# Side-chain replacements in a nanobody against a VapC family toxin

The target is a type II toxin-antitoxin system VapC family toxin from Chloroflexota.

Target sequence: MPELALLDESVLVQYMAGDDGARMLIDKLLAGEVSLALTASTALHLWSHHVSDRKAEIHMSAMIRFIEQIPLTGDLAKIAGSIQARNRPDVSDEHEEIRLAELKAVNAATALETGMPIYSRDVDWYEGLGCQALSY

Starting nanobody, numbered sequentially along the chain: EVQLVESGGRLVRTGGSLRLSCAASGSTSRISVMGWFRQAPGKEREVVALIIVEDNDAWHADFVKGRFTISRDNAKNTVYLQMNSLKPEDTAVYYCAANDSVILKIYWGQGTQVTVSS

The two are predicted to dock like this:
């Protein structure tokens, strides 16, 4: 059985936009060559910001069913909060940047606690926190 | 455990139509999405259409441009792919797939060959 890997929000966004790297990763998931998971916070972000019409809604709904969803537990929330508190962005008043920082903190906490690698285009950020990050 | 059996692939002329069927059997209560995929010679497998079991909402890849329609018969645990206005580039082995919503597994059929002649 392939090892489970976490994907960040960029993977499905890039996949729906037709990016070749994201498409190859999703093709490997569907072929059973990799197993993928996403955090509940990543799912919330995707549904809130990247589903613009009914066709996209159905596509996302179907694709998410091939991907494991990791719940945000109280223990994970505490770890994510500590990460965010230490790594708060300097752009203090932008709600979207704060939300993205929270999302990345949840992803990092999840990767660290489970030992899963994480697929992201922001490899340096996750590696700086001790995560195993994979580009795509 | 789920078994998927495709049928209906055959040789058709350009512009023709074909309907593929995929019957699911076994432990089907965990299936939440089914779909059709295809693999042409020398190419990677690609998704053609997906259908969500709960509400039969369907998604189709842009490259079929309304020529293909996925549908589902709840009573028979069967999905279909209606293929119209077939082109030689639609020549491929067509695979049915389904998820297991609990154990993160994808079940695949053996595939059915569709060949579109000029």
């Amino acid at each position: 059985m392939p090892e489970l890997a976490l994907l960040d929000e960029s993977v499905l966004v890039q996949y729906m936009a037709g990016d070749d790297g994201a498409r190859m990763l999703i093709d490997k998931l569907l072929a059973g060559e990799v197993s993928l998971a996403l955090t509940a916070s990543t799912a919330l972000h995707l549904w809130s910001h990247h589903v613009s019409d009914r066709k996209a809604e159905i596509h996302m709904s179907a694709m998410i069913r091939f991907i494991e969803q990791i719940p945000l537990t109280g223990d994970l929330a505490k770890i994510a909060g500590s990460i965010q508190a230490r790594n708060r962005p300097d752009v203090s008043d932008e709600h979207e940047e704060i939300r993205l920082a929270e999302l990345k903190a949840v992803n990092a906490a999840t990767a660290l606690e489970t030992g899963m690698p994480i697929y992201s285009r922001d490899v340096d950020w996750y590696e700086g926190l001790g995560c195993q990050a994979l580009s795509y | 455990e789920v078994q998927l059996v495709e049928s209906g692939g055959r040789l058709v002329r350009t512009g023709g139509s074909l309907r593929l069927s995929c019957a699911a059997s076994g432990s089907t209560s965990r299936i939440s999405v089914m779909g059709w995929f295809r693999q042409a010679p020398g190419k990677e497998r690609e998704v053609v259409a997906l259908i969500i079991v709960e509400d039969n909402d369907a998604w189709h890849a842009d490259f079929v441009k309304g020529r293909f329609t996925i549908s589902r018969d709840n009573a028979k645990n069967t999905v279909y792919l209606q293929m119209n206005s077939l082109k030689p580039e639609d020549t491929a082995v067509y695979y049915c797939a389904a998820n297991d919503s609990v154990i993160l597994k994808i079940y695949w059929g053996q595939g059915t060959q569709v060949t579109v002649s000029s």

All structures and outcomes here are computational predictions, and none has been confirmed by experiment.

## CDR1 and CDR2 along the target helix

In round 1, the CDR1 replacement S32Q leaves predicted affinity essentially unchanged. Glutamine rests against target Arg65, as serine does. Elsewhere, binder Asn99 loses its hydrogen bond to the Arg65 backbone, and binder Leu104 loses contact with target Glu68. The starting design remains the running best.

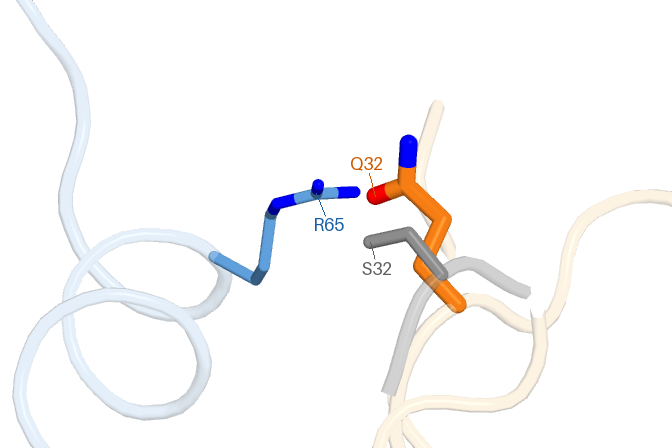
S32Q beside target Arg65, with the old side chain in gray, the new one in orange and the target in blue. Only one of the repeated predictions is pictured each time, with dashes for its possible hydrogen bonds; the text goes by what most predictions agree on, which may be fewer bonds.

Round 2 tests W59A in CDR2, which is computed to be unfavorable and is not kept. The tryptophan lies against target Lys55 and His59 and forms a hydrogen bond to the histidine. Alanine touches target Ile58 and His59 but gives up both the Lys55 contact and the hydrogen bond, which probably accounts for the decline.

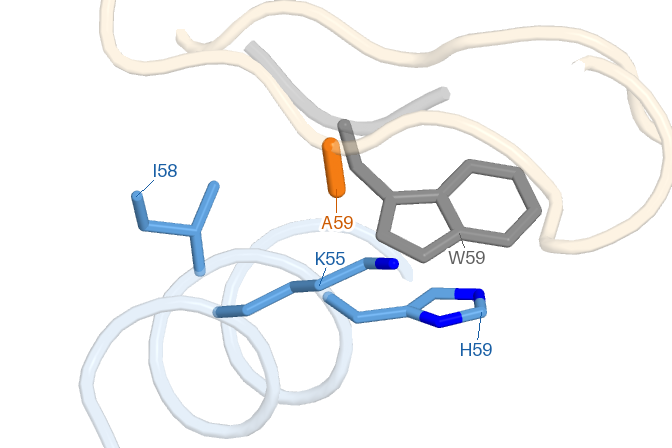
W59A with target Lys55, Ile58 and His59.

With D57Y in round 3, the design scores far below the running best. Binder Asp57 forms a salt bridge with target Arg54 and contacts target Ile58. The tyrosine variant cannot be placed reliably on the target, so lost charge and added bulk are only possible explanations. Aspartate stays.

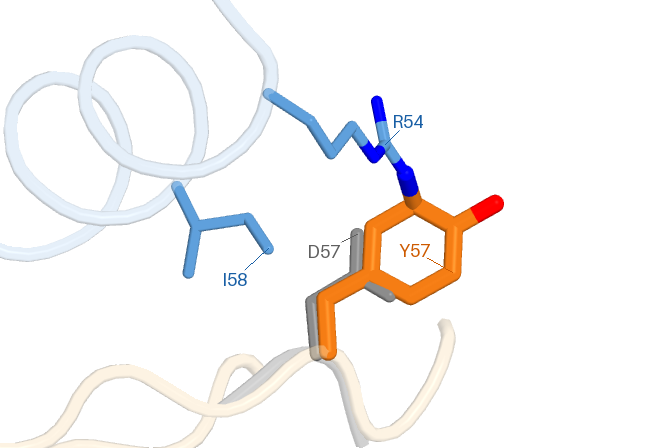
D57Y with target Arg54 and Ile58.

## CDR3 and the hydrophobic center

Round 4 combines L50I+L104Y and scores level with the running best. In CDR2, isoleucine keeps the contact of Leu50 with target Ala62, while in CDR3, tyrosine meets target Ile67 and Glu68 as Leu104 does. Both replacements may be neutral, or their effects may cancel. Neither is carried forward.

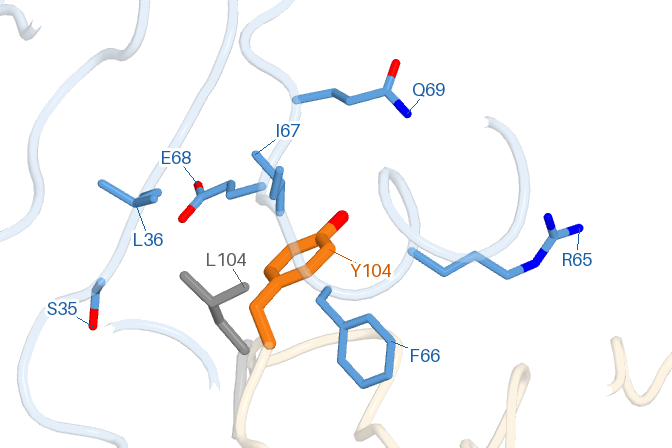
L104Y among target residues including Arg65, Phe66, Ile67 and Glu68.

In round 5, I106V is computed to be favorable and becomes part of the running best. Both side chains at this CDR3 position sit against target Leu30 and Phe66. Valine is also branched and nonpolar but has one carbon fewer, so it may fit this hydrophobic patch more easily. The contacts themselves are unchanged and do not explain the gain.

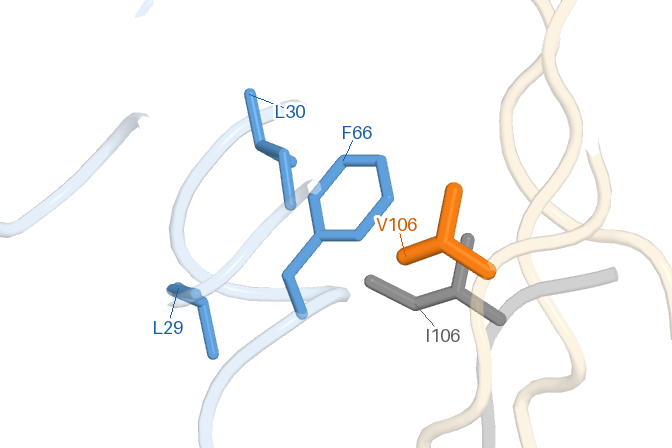
I106V with target Leu29, Leu30 and Phe66.

Round 6 adds N99V to the Val106 design, with no appreciable change in predicted affinity. Valine keeps the CDR3 contact with target Phe66, but its side chain cannot reproduce the hydrogen bond from asparagine to the backbone of target Arg65. Binder Ser101 now supplies such a bond and leans on Arg65, and binder Leu104 reaches Phe66, which may compensate. The running best retains Asn99.

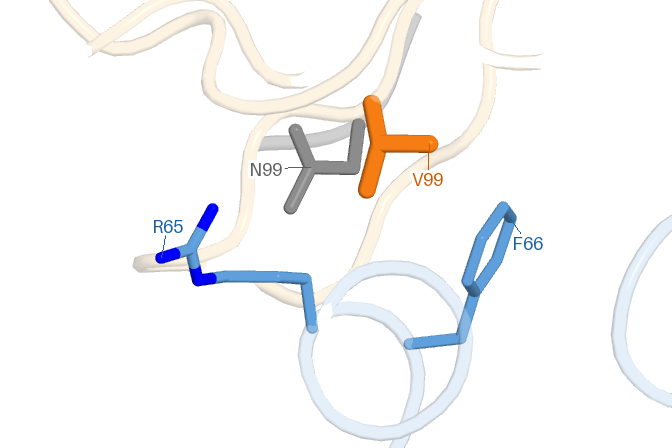
N99V with target Arg65 and Phe66.

The CDR2 pair I52W+A58V, in round 7, is strongly disfavored by the calculation and is dropped. Binder Ile52 fits against target Ser61 and Ala62, whereas binder Ala58 only grazes target Ile58. No dependable binding arrangement emerges for the variant. A tryptophan could be too large so close to the helix, but its effect cannot be separated from that of the valine.

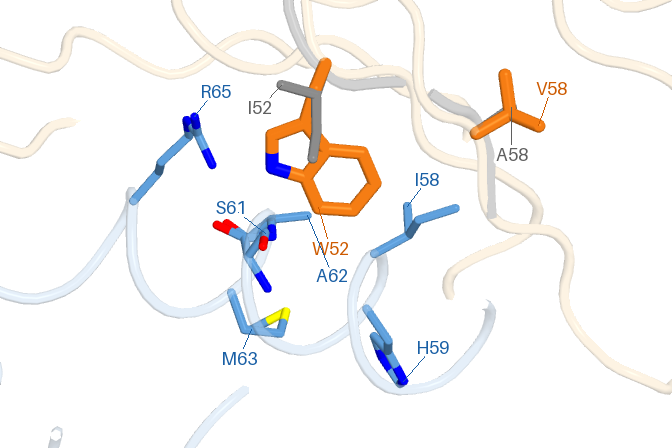
I52W+A58V superimposed on the earlier design's pose, near target Ile58, Ser61, Ala62 and Arg65.

Round 8 introduces N99L, and predicted affinity decreases sharply, so Asn99 again stays. The placement of this variant is too uncertain to assign contacts. Loss of the hydrogen bond to target Arg65 is unlikely to be the whole reason, because valine also lacks it and is tolerated. Leucine is longer than valine and branches farther out, so it may crowd target Phe66 or prevent the loop from compensating.

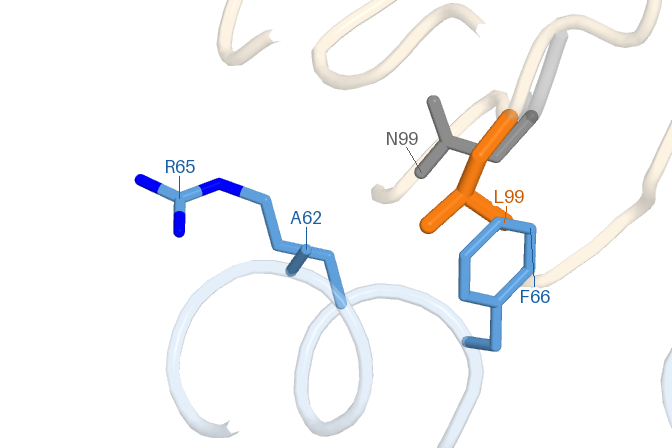
N99L superimposed on the earlier design's pose, with target Ala62, Arg65 and Phe66.

In round 9, L104E scores far below the running best and is discarded. Leucine lies against target Ile67 and Glu68, but glutamate hardly reaches either. A carboxylate is a poor partner for the nonpolar isoleucine and is plausibly repelled by Glu68.

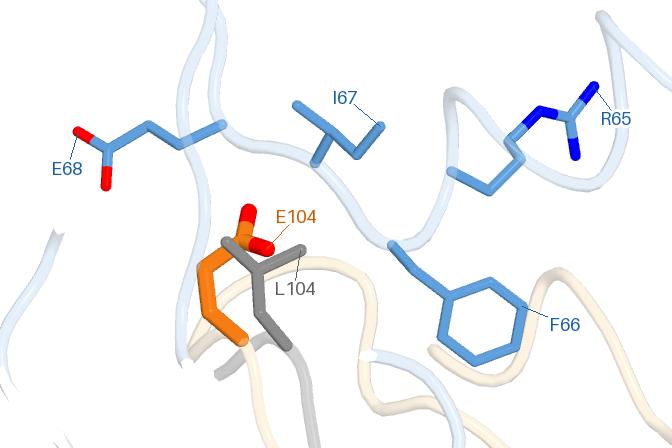
L104E with target Arg65, Phe66, Ile67 and Glu68.

## The helix face from target Arg54 to Phe66

Round 10 places V33Y in CDR1, a replacement computed to be highly unfavorable. Binder Val33 nestles among target Ala62, Arg65 and Phe66, and the tyrosine variant yields no trustworthy model of the complex. A site that accommodates valine probably lacks room for a phenol ring. Val33 is retained.

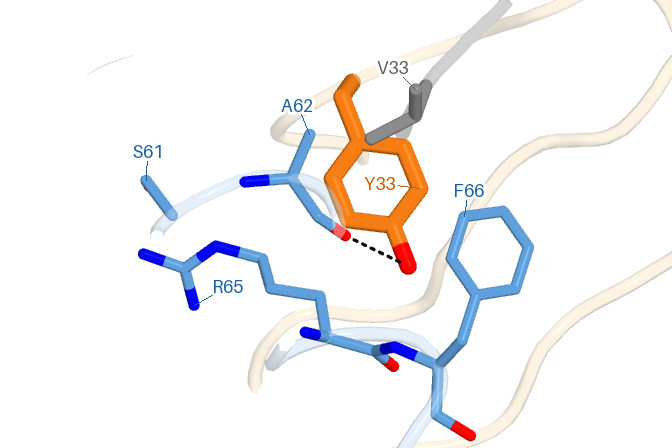
V33Y with target Ser61, Ala62, Arg65 and Phe66.

Round 11 applies D57Y to the design carrying Val106, and predicted affinity again decreases steeply. This time the tyrosine can be located, lying against target Arg54 and Ile58 without the salt bridge. Packing alone appears to be an inadequate substitute for a polar interaction with the arginine, and the running best is unchanged.

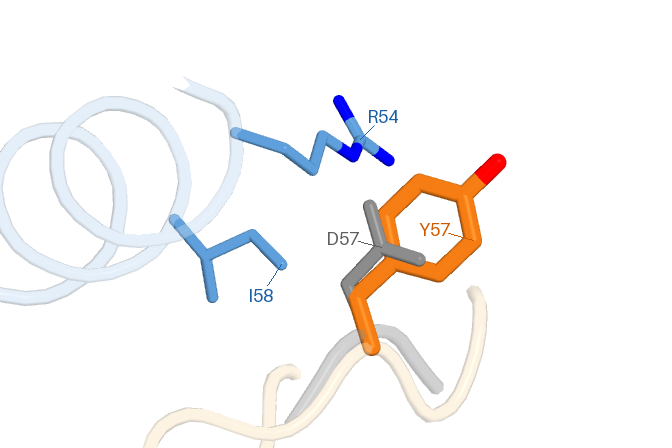
D57Y alongside target Arg54 and Ile58.

In round 12, D57N scores about the same as the running best. Asparagine is close to aspartate in size, preserves the contact with target Ile58 and exchanges the salt bridge for a hydrogen bond to target Arg54. Together with the tyrosine results, this suggests that a compact polar partner matters more here than a formal charge. Asp57 is kept.

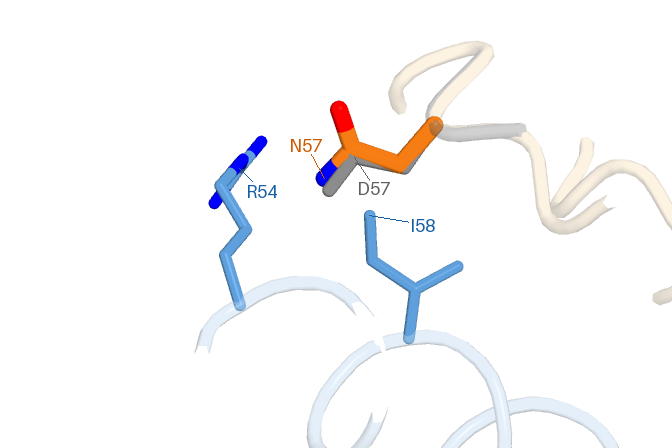
D57N with target Arg54 and Ile58.

The replacement in round 13, S32T, is computed to be neutral and is not adopted. In the running best, binder Ser32 only brushes target Arg65, and threonine does no more. Binder Trp59 picks up a contact with target Ile58, without evident benefit.

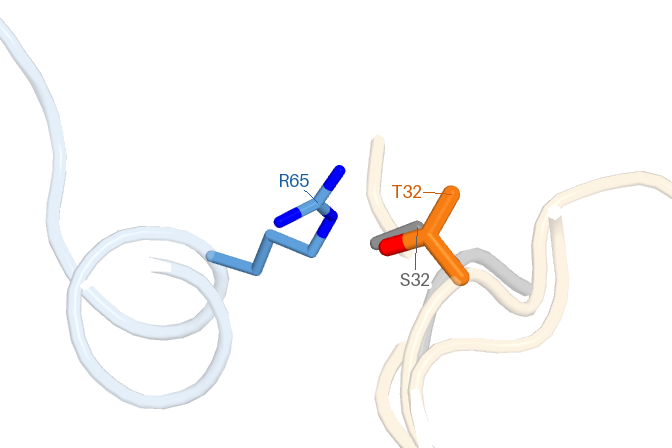
S32T beside target Arg65.

## Around target Arg65 and Glu68

With L104R in round 14, predicted affinity increases, and arginine joins Val106 in the running best. Like leucine, it contacts target Ile67 and Glu68. Its long aliphatic stem can preserve packing while bringing a positive charge near Glu68, a reading consistent with the large penalty for glutamate. No salt bridge is modelled, however, so the electrostatic benefit remains an inference.

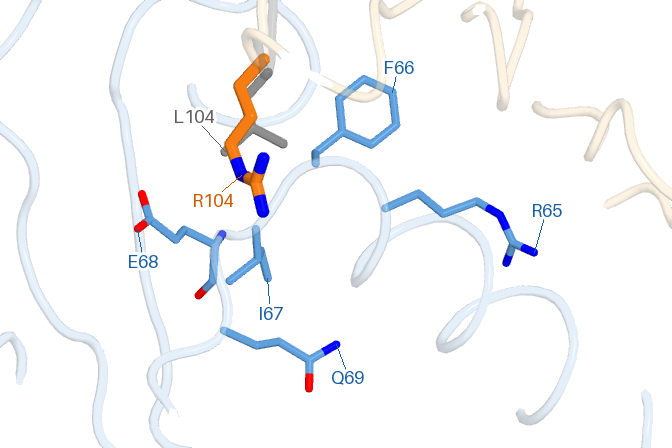
L104R with the target segment from Arg65 to Gln69.

Round 15 tests I52V, which is disfavored by the calculation and is set aside. The shorter side chain keeps its contact with target Ala62 and touches target Arg65, but loses target Ser61. The extra carbon of isoleucine may be needed to fill the space against the helix. The same shortening helps at binder position 106, so its value depends on the surroundings.

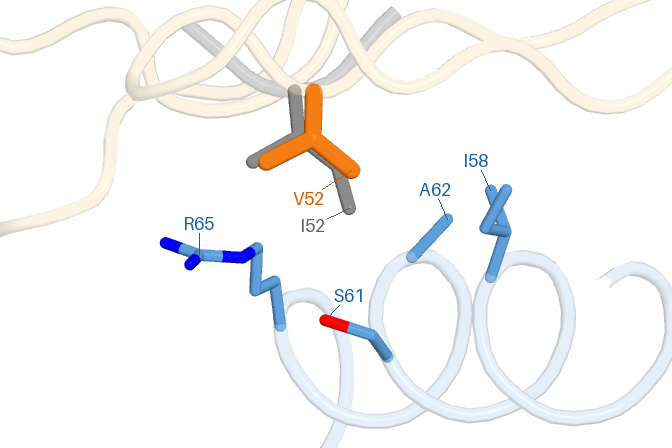
I52V with target Ile58, Ser61, Ala62 and Arg65.

In round 16, S32A+R104Y scores above the running best, and both replacements are kept. Alanine settles against target Arg65, which serine only skims. Tyrosine maintains the contacts with target Ile67 and Glu68 and extends to target Phe66, a suitable neighbor for an aromatic ring. Either change could contribute, and neither is tested alone. Tyrosine at this position brings no net gain alongside L50I in round 4, which is a further reason for caution in crediting it.

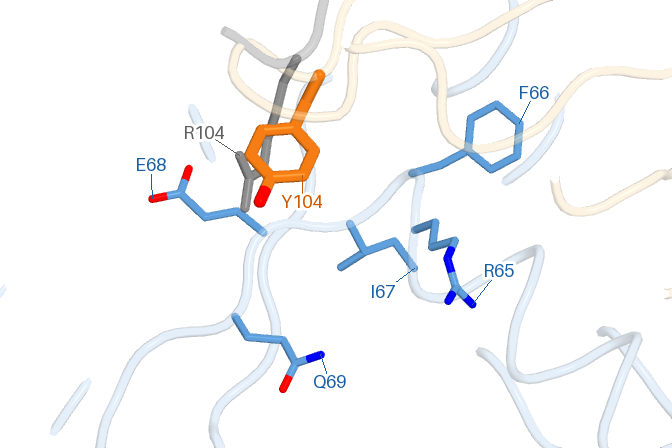
R104Y with the target segment from Arg65 to Gln69.

## The interface as a whole

The best design of the series carries S32A+L104Y+I106V relative to the starting nanobody. It scores far above the start, and its interface is predicted with confidence.

Final sequence: EVQLVESGGRLVRTGGSLRLSCAASGSTSRIAVMGWFRQAPGKEREVVALIIVEDNDAWHADFVKGRFTISRDNAKNTVYLQMNSLKPEDTAVYYCAANDSVIYKVYWGQGTQVTVSS

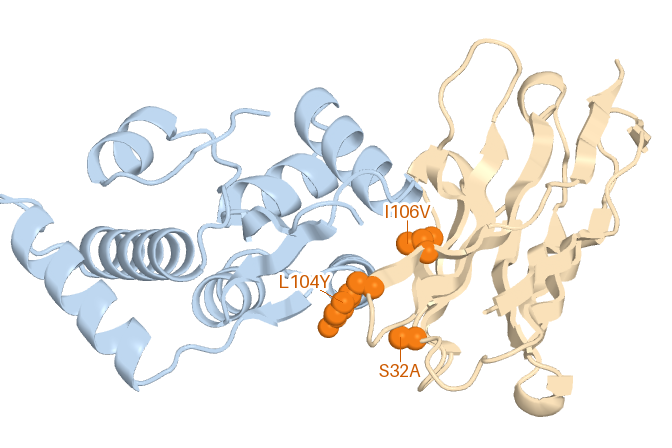
The final complex, with the target in pale blue, the binder in pale orange and the side chains of S32A+L104Y+I106V as orange spheres.

The predictions favor a closely fitted nonpolar center over target Leu30, Ala62 and Phe66. Binder Val33, Leu50 and Ile52 surround Ala62, and binder Val106 spans Leu30 and Phe66, where it is preferred to isoleucine. Framework Phe37 and Trp108 also cover Leu30, although neither is varied.

Around this center, the calculation favors a compact polar side chain, aspartate or asparagine, at binder position 57 facing target Arg54. It prefers tryptophan to alanine at position 59, along target Lys55, Ile58 and His59, and accepts asparagine or valine at position 99. Salt bridges from binder Glu54 to target Arg65 and from binder Asp62 to target Lys55 persist in the model, as does the close approach of like charges between binder Glu44 and target Asp27, but their contributions are untested. Binder position 32 tolerates several side chains, and position 104 does well with arginine and better still with tyrosine paired with Ala32.

The predictions argue against tyrosine at binder position 33 or 57, leucine at 99, a negative charge at 104 and the I52W+A58V pair. They also disfavor trimming Ile52 or Trp59, both of which appear to need their reach to cover the target helix.